The target was a nuclear transport factor 2 family protein from Polaromonas sp.

Target sequence: MTPNMTPHALWTRYAGIWSADPATRASELQACLHEDCSYSDVNGQLVGQAALSAYMGGFQGAMSGAQFHILSAAEHHGRSLSVWELRGTGNAVLQSGKSFAALSPDGRLQHITGFFDSAIEAAR

Starting minibinder sequence: NEEEKEEEREIYLEIIPKLMENVEKFLEEMKKGDGDSSEDSKALIREILFMIRVIIRLLEKIEEMEQ

Every structure and binding outcome here was predicted by computer rather than measured.

## Mutant 1: E60K

Our first swap, E60K, ranked about level with the starting design. Glu60, on the binder's second helix, had only grazed the target's Ala119. Lysine leaned against neighboring Ile120, while binder Arg57 lost touch with target Gln95. Reversing the charge apparently mattered little, and we kept glutamate.

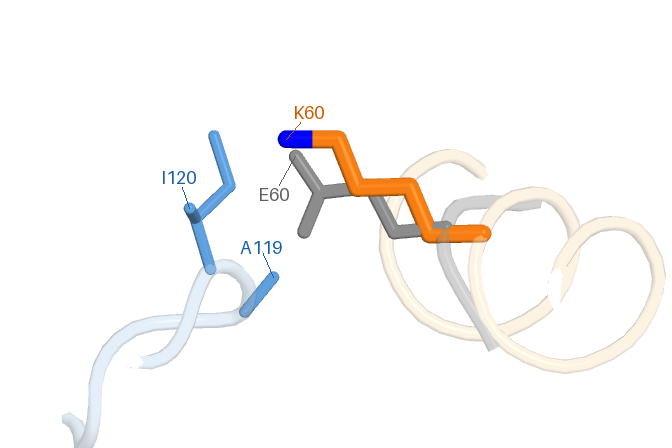
E60K beside target Ala119 and Ile120, with the old side chain gray, the new one orange and target residues blue. The close-ups each come from a single predicted structure, whose polar contacts are dashed; the description keeps to bonds found in a majority of the models.

## Mutant 2: R57W

R57W was predicted to be severely damaging. Arg57, also on the second helix, had hydrogen-bonded to the backbone of target Val93 and lain along Val93, Leu94 and Gln95. With tryptophan, no reliable binding arrangement emerged, perhaps because its broad double ring could not fit against that strand.

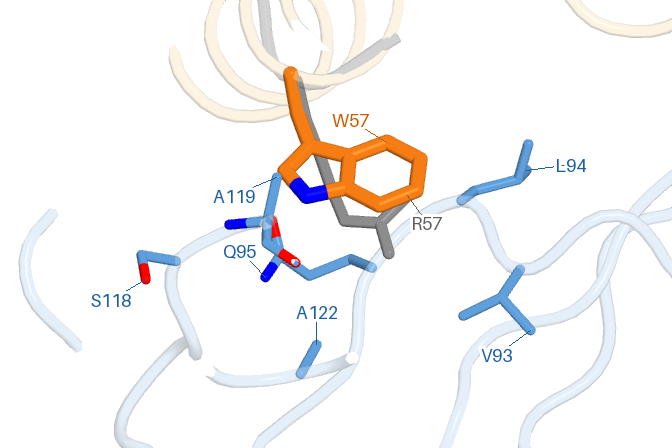
R57W overlaid on the earlier pose, near target Val93, Leu94 and Gln95.

## Mutant 3: L19A and F50Y

Together, L19A and F50Y ranked far worse, leaving the binder's placement uncertain. Leu19, on the first helix, had touched target Met63, and Phe50, on the second, had nestled among Phe59, Met63, Leu86, Gln95 and Phe116. Shortening the leucine or pushing a hydroxyl into that largely greasy pocket could each explain the loss.

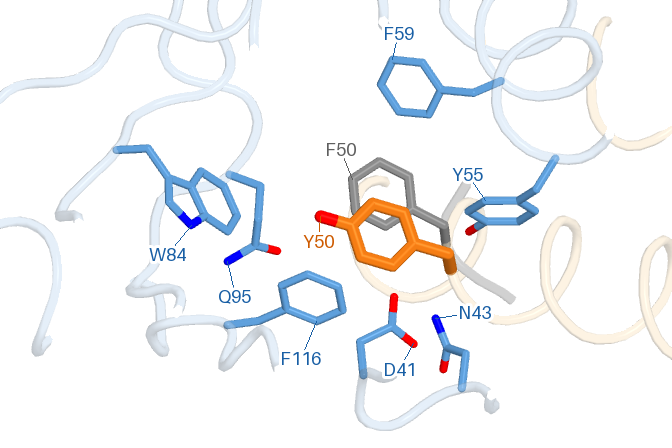
F50Y overlaid on the earlier pose, near target Phe59, Gln95 and Phe116.

## Mutant 4: L58E

The mutant carrying L58E also ranked far worse and had no dependable docked structure. The binder's Leu58 had rested against the target's Leu94. A charged group is costly to shield from water, so glutamate probably made a poor partner for that hydrocarbon side chain.

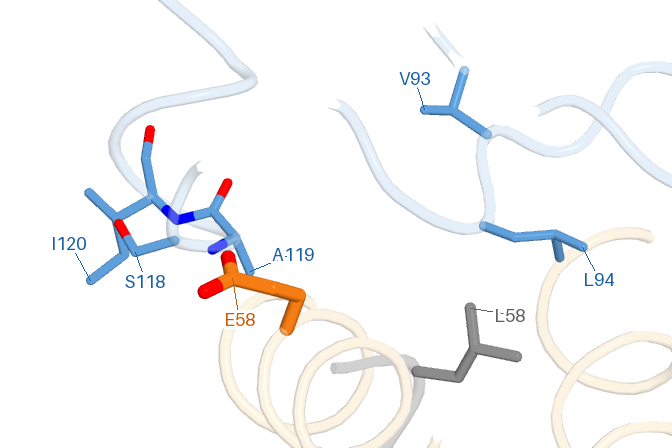
L58E overlaid on the earlier pose, near target Val93 and Leu94.

## Mutant 5: E47R

For E47R, the prediction was heavy damage. Binder Glu47 had lain against Tyr55, Gly58 and Phe59 on a target helix, hydrogen-bonding to the Phe59 backbone. Arginine left the complex poorly defined, possibly because a longer, positively charged side chain did not suit this close approach.

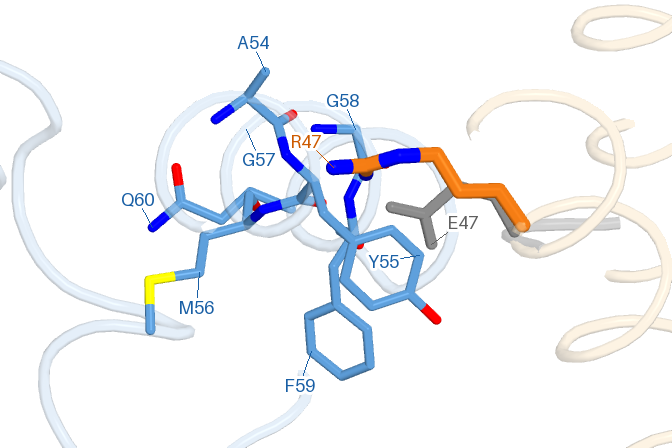
E47R overlaid on the earlier pose, near target Tyr55, Gly58 and Phe59.

## Mutant 6: N22M and F26S

Pairing N22M with F26S on the first helix ranked much worse, and no convincing complex formed. Asn22 had hydrogen-bonded to the backbone of target Ala62, while Phe26 had covered Gly58, Gly61 and Ala62. Methionine cannot donate that bond and serine offers little surface, so either swap might have been responsible.

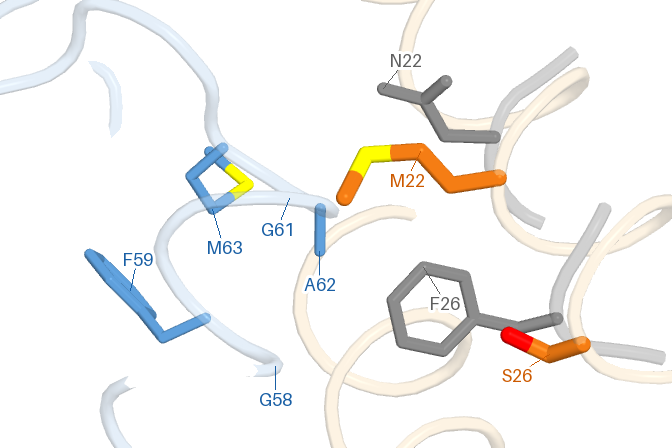
N22M and F26S overlaid on the earlier pose, near target Gly58, Gly61 and Ala62.

## Mutant 7: R53Y

R53Y ranked worse. Tyrosine kept Arg53's contact with target Phe116 and added Val42 and Asn43, while binder Glu60 and Lys61 gained hydrogen bonds to the target backbone. However, binder Arg57 lost its bond and contact with Val93, and Glu47 lost its packing against Phe59. Those losses may have outweighed the gains.

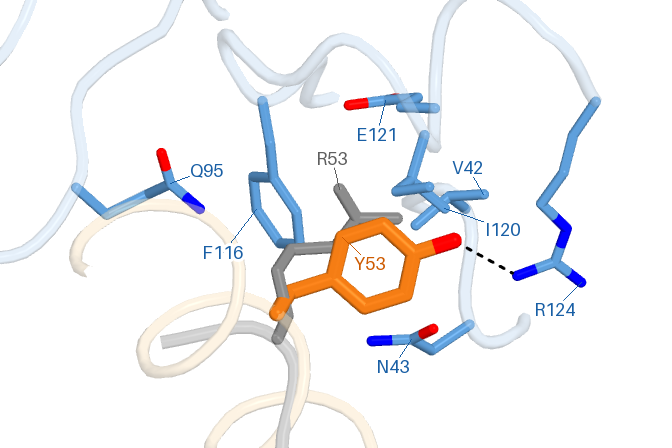
R53Y beside target Val42, Asn43 and Phe116.

## Mutant 8: I11Y

I11Y was predicted to be very damaging. Ile11, on the first helix, had only skimmed target Thr89, Gly90 and Ala92. Tyrosine hydrogen-bonded to Thr89 and pressed against both Thr89 and Ala92, while binder Tyr12 lost its contact with Ala92. These changes did not readily explain so large a drop.

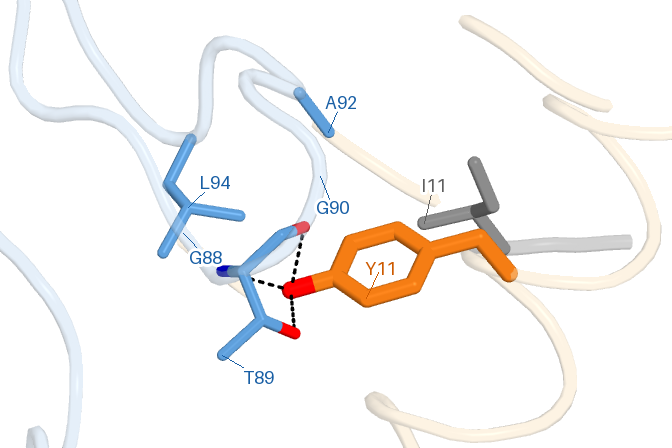
I11Y beside target Thr89, Gly90 and Ala92.

## Mutant 9: V54I

Even the conservative swap V54I ranked worse. Binder Val54 had sat against target Met63 and Leu94, and isoleucine kept both while reaching Gln95. The contacts showed no obvious fault, although the extra carbon may have crowded an already snug site.

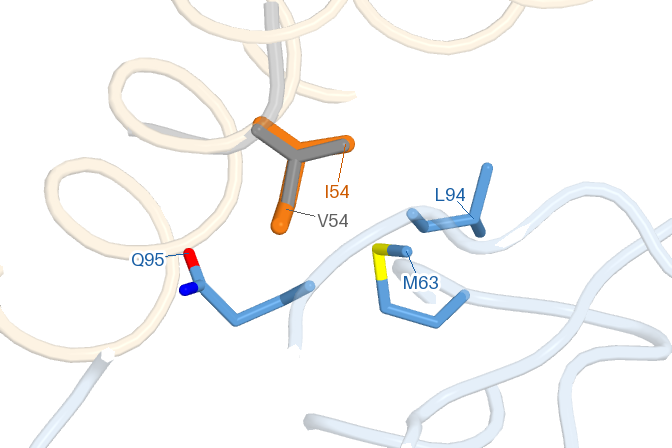
V54I among target Met63, Leu94 and Gln95.

## Mutant 10: A43G

A43G left the ranking essentially unchanged. Ala43, on the binder's second helix, had merely brushed target Tyr55, and glycine did the same. The methyl group seemed to contribute little, and the starting sequence remained the best design so far.

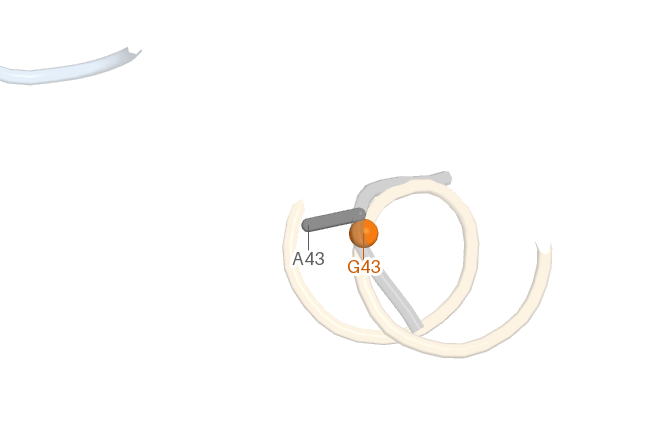
A43G, with no target residue close enough to be drawn.

## Mutant 11: E60L

E60L was predicted to be tolerated, without gain. Leucine made firmer contact with target Ala119 than glutamate had, but binder Arg57 slipped away from Leu94 and Gln95. With acidic, basic and nonpolar residues ranking alike, position 60 looked permissive, and glutamate stayed.

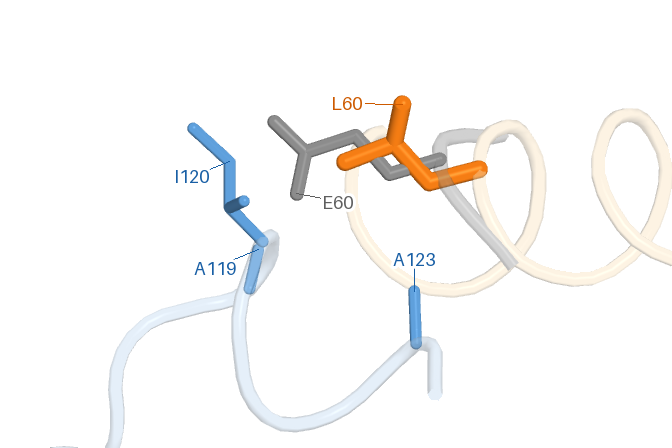
E60L beside target Ala119 and Ile120.

## Mutant 12: M51Q

With M51Q, the design ranked far worse and could not be placed reliably. Binder Met51 had leaned on target Ala62. Glutamine is similar in length but ends in a polar amide, suggesting that this spot needed methionine's nonpolar character.

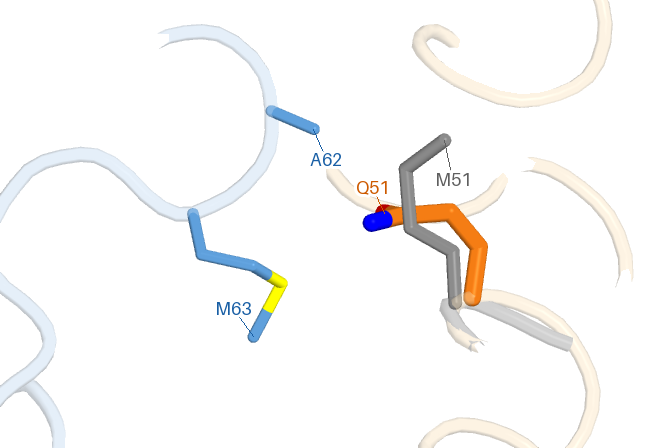
M51Q near target Ala62 and Met63.

## Mutant 13: A43I

A43I ranked better. Where alanine had scarcely reached the target's Tyr55, isoleucine settled against both Ala54 and Tyr55. It probably filled space that alanine and glycine had left empty along this target helix. This became the best design so far.

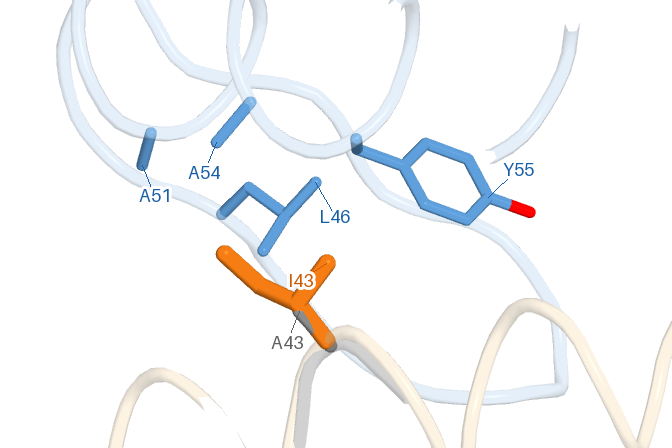
A43I beside target Ala54 and Tyr55.

## Mutant 14: S37D and E47L

Added to that design, S37D and E47L were predicted to be advantageous, and both were carried forward. Position 37, in a binder loop, made no lasting target contact before or after. Leu47 gave up glutamate's hydrogen bond but retained target Tyr55, Gly58 and Phe59 and added Ala62. Meanwhile, binder Phe26 lost Gly58 and Gly61, and Val54 lost Met63.

Leucine plausibly suited this nonpolar surface better than either charged residue had, but neither swap was tested alone.

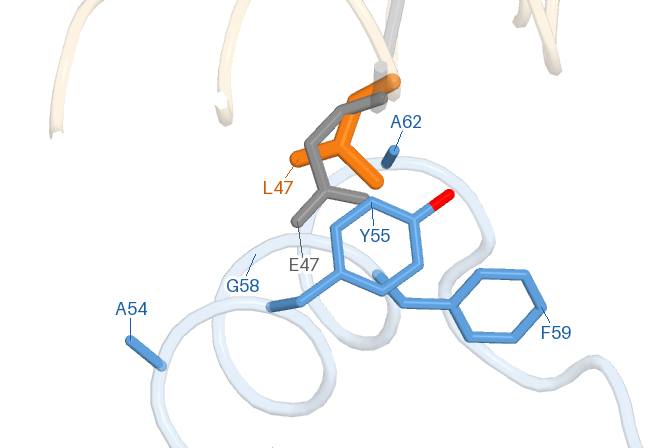
E47L against target Tyr55, Gly58, Phe59 and Ala62.

## Mutant 15: L47T and R57A

Combining L47T with R57A ranked worse than the best design so far. Thr47 only grazed the target helix that leucine had covered, and Ala57 lost arginine's hydrogen bond, keeping just a faint touch on target Leu94. Binder Lys61 gained a bond to the Val93 backbone, while Ile15 lost Thr89. Either shortened side chain could have caused the decline.

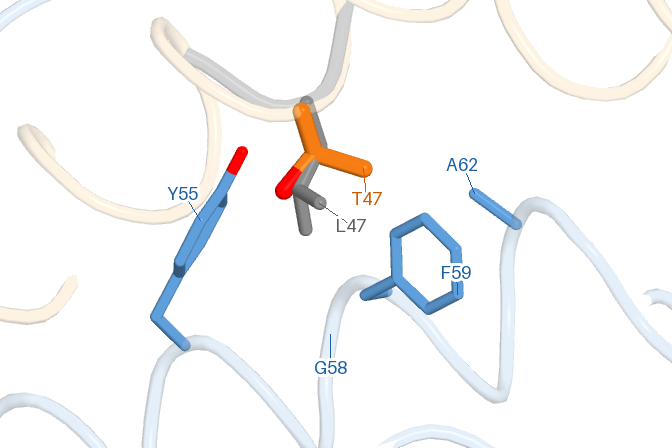
L47T near target Tyr55, Gly58, Phe59 and Ala62.

## Mutant 16: R57F

R57F ranked about the same, so arginine stayed. Phenylalanine lost the hydrogen bond but still lay along target Val93, Leu94 and Gln95, also reaching Ser118 and Ala119. Binder Glu60 bonded to the Ala119 backbone, Val54 regained Met63, and Ile15 lost Thr89. Arginine's bond therefore seemed replaceable, and a single ring apparently fitted where tryptophan had not, albeit in an earlier design.

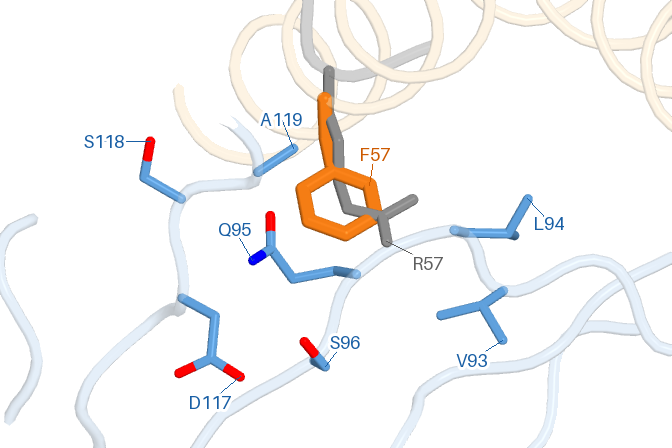
R57F along target Val93, Leu94, Gln95, Ser118 and Ala119.

## Mutant 17: R53F

The prediction for R53F was that it would be tolerated, and it was not adopted. Phenylalanine preserved arginine's contact with target Phe116 and added Val42 and Ile120, while binder Ile15 lost Thr89. Tyrosine's poorer showing here might have reflected its hydroxyl, though the two rings were tried in different designs.

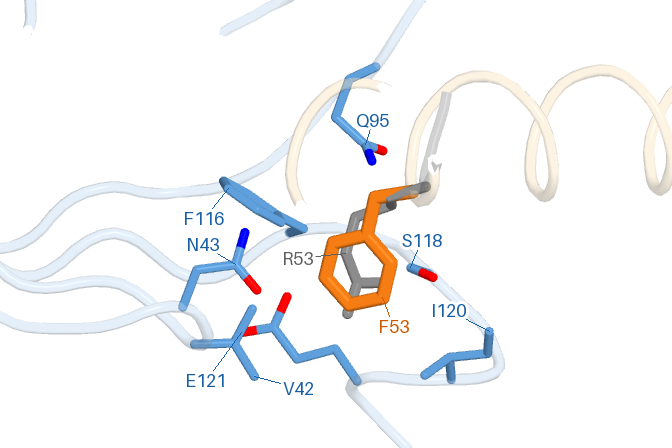
R53F among target Val42, Phe116 and Ile120.

## Mutant 18: R46M

R46M ranked better and became the best design so far. Binder Arg46 had been touching target Gly44, Leu46 and Tyr55; methionine kept these and added Tyr39 and Asn43. Binder Lys42 also gained a hydrogen bond to the Gln45 backbone, and Val54 recovered Met63. A flexible, uncharged side chain likely fitted more comfortably among these aromatic and aliphatic neighbors.

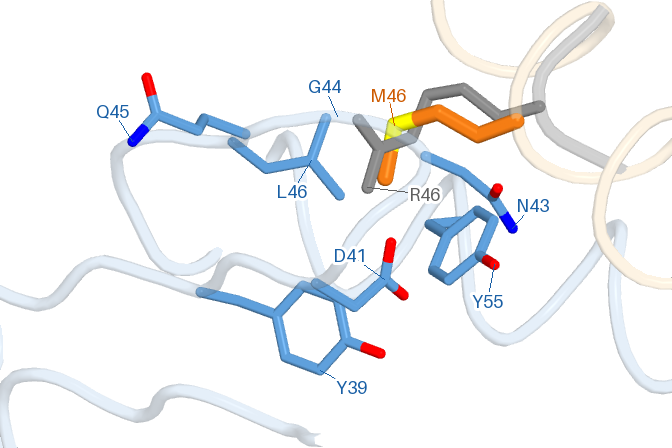
R46M among target Tyr39, Asn43, Gly44, Leu46 and Tyr55.

## Mutant 19: E39L

E39L made no appreciable difference to the ranking. Glu39, early in the binder's second helix, had lightly brushed target Leu46 and Ala51, and leucine rested more firmly on Ala51. That peripheral contact seemed to add little, so glutamate remained.

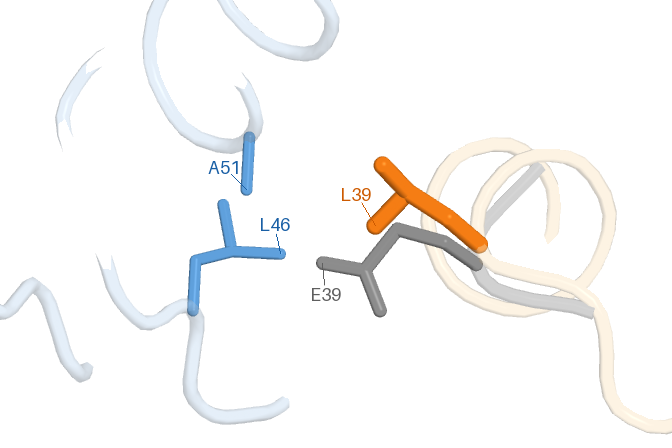
E39L beside target Leu46 and Ala51.

## What the predictions favored

The best design overall was mutant 18, carrying S37D, A43I, R46M and E47L. It ranked far better than the start, with a confidently predicted interface.

Final sequence: NEEEKEEEREIYLEIIPKLMENVEKFLEEMKKGDGDDSEDSKILIMLILFMIRVIIRLLEKIEEMEQ

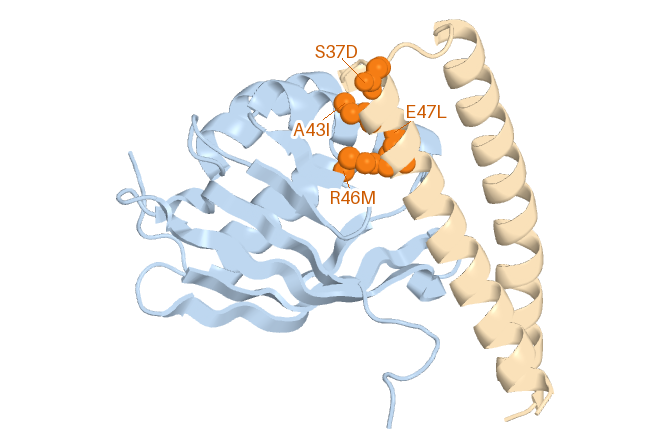
The final complex, with the target pale blue, the binder pale orange and side chains that differ from the start as orange spheres.

The predictions favored a largely nonpolar face on the binder's second helix. Around the target's Tyr55, that meant substantial hydrophobic side chains: isoleucine at binder position 43, methionine at 46 and, on the evidence of a paired swap, leucine at 47. Further along, Phe50 occupied the pocket by target Phe59 and Phe116, Met51 met Ala62, Val54 bridged Met63 and Leu94, and Leu58 covered Leu94. Binder positions 53 and 57 accepted arginine or phenylalanine, while 39 and 60 were indifferent to the swaps tried.

On the first helix, Tyr12, Ile15, Leu19 and Phe26 supplied further packing, and Asn22 bonded to the target backbone, although none was tested alone.

The predictions argued against glutamine at binder position 51, charge at 58, arginine at 47, and the larger residues tried at 11 and 54, as well as tyrosine at 53 and tryptophan at 57. Extra contacts alone were no guarantee: the favored designs filled the nonpolar surface around target Tyr55 while preserving the central packing.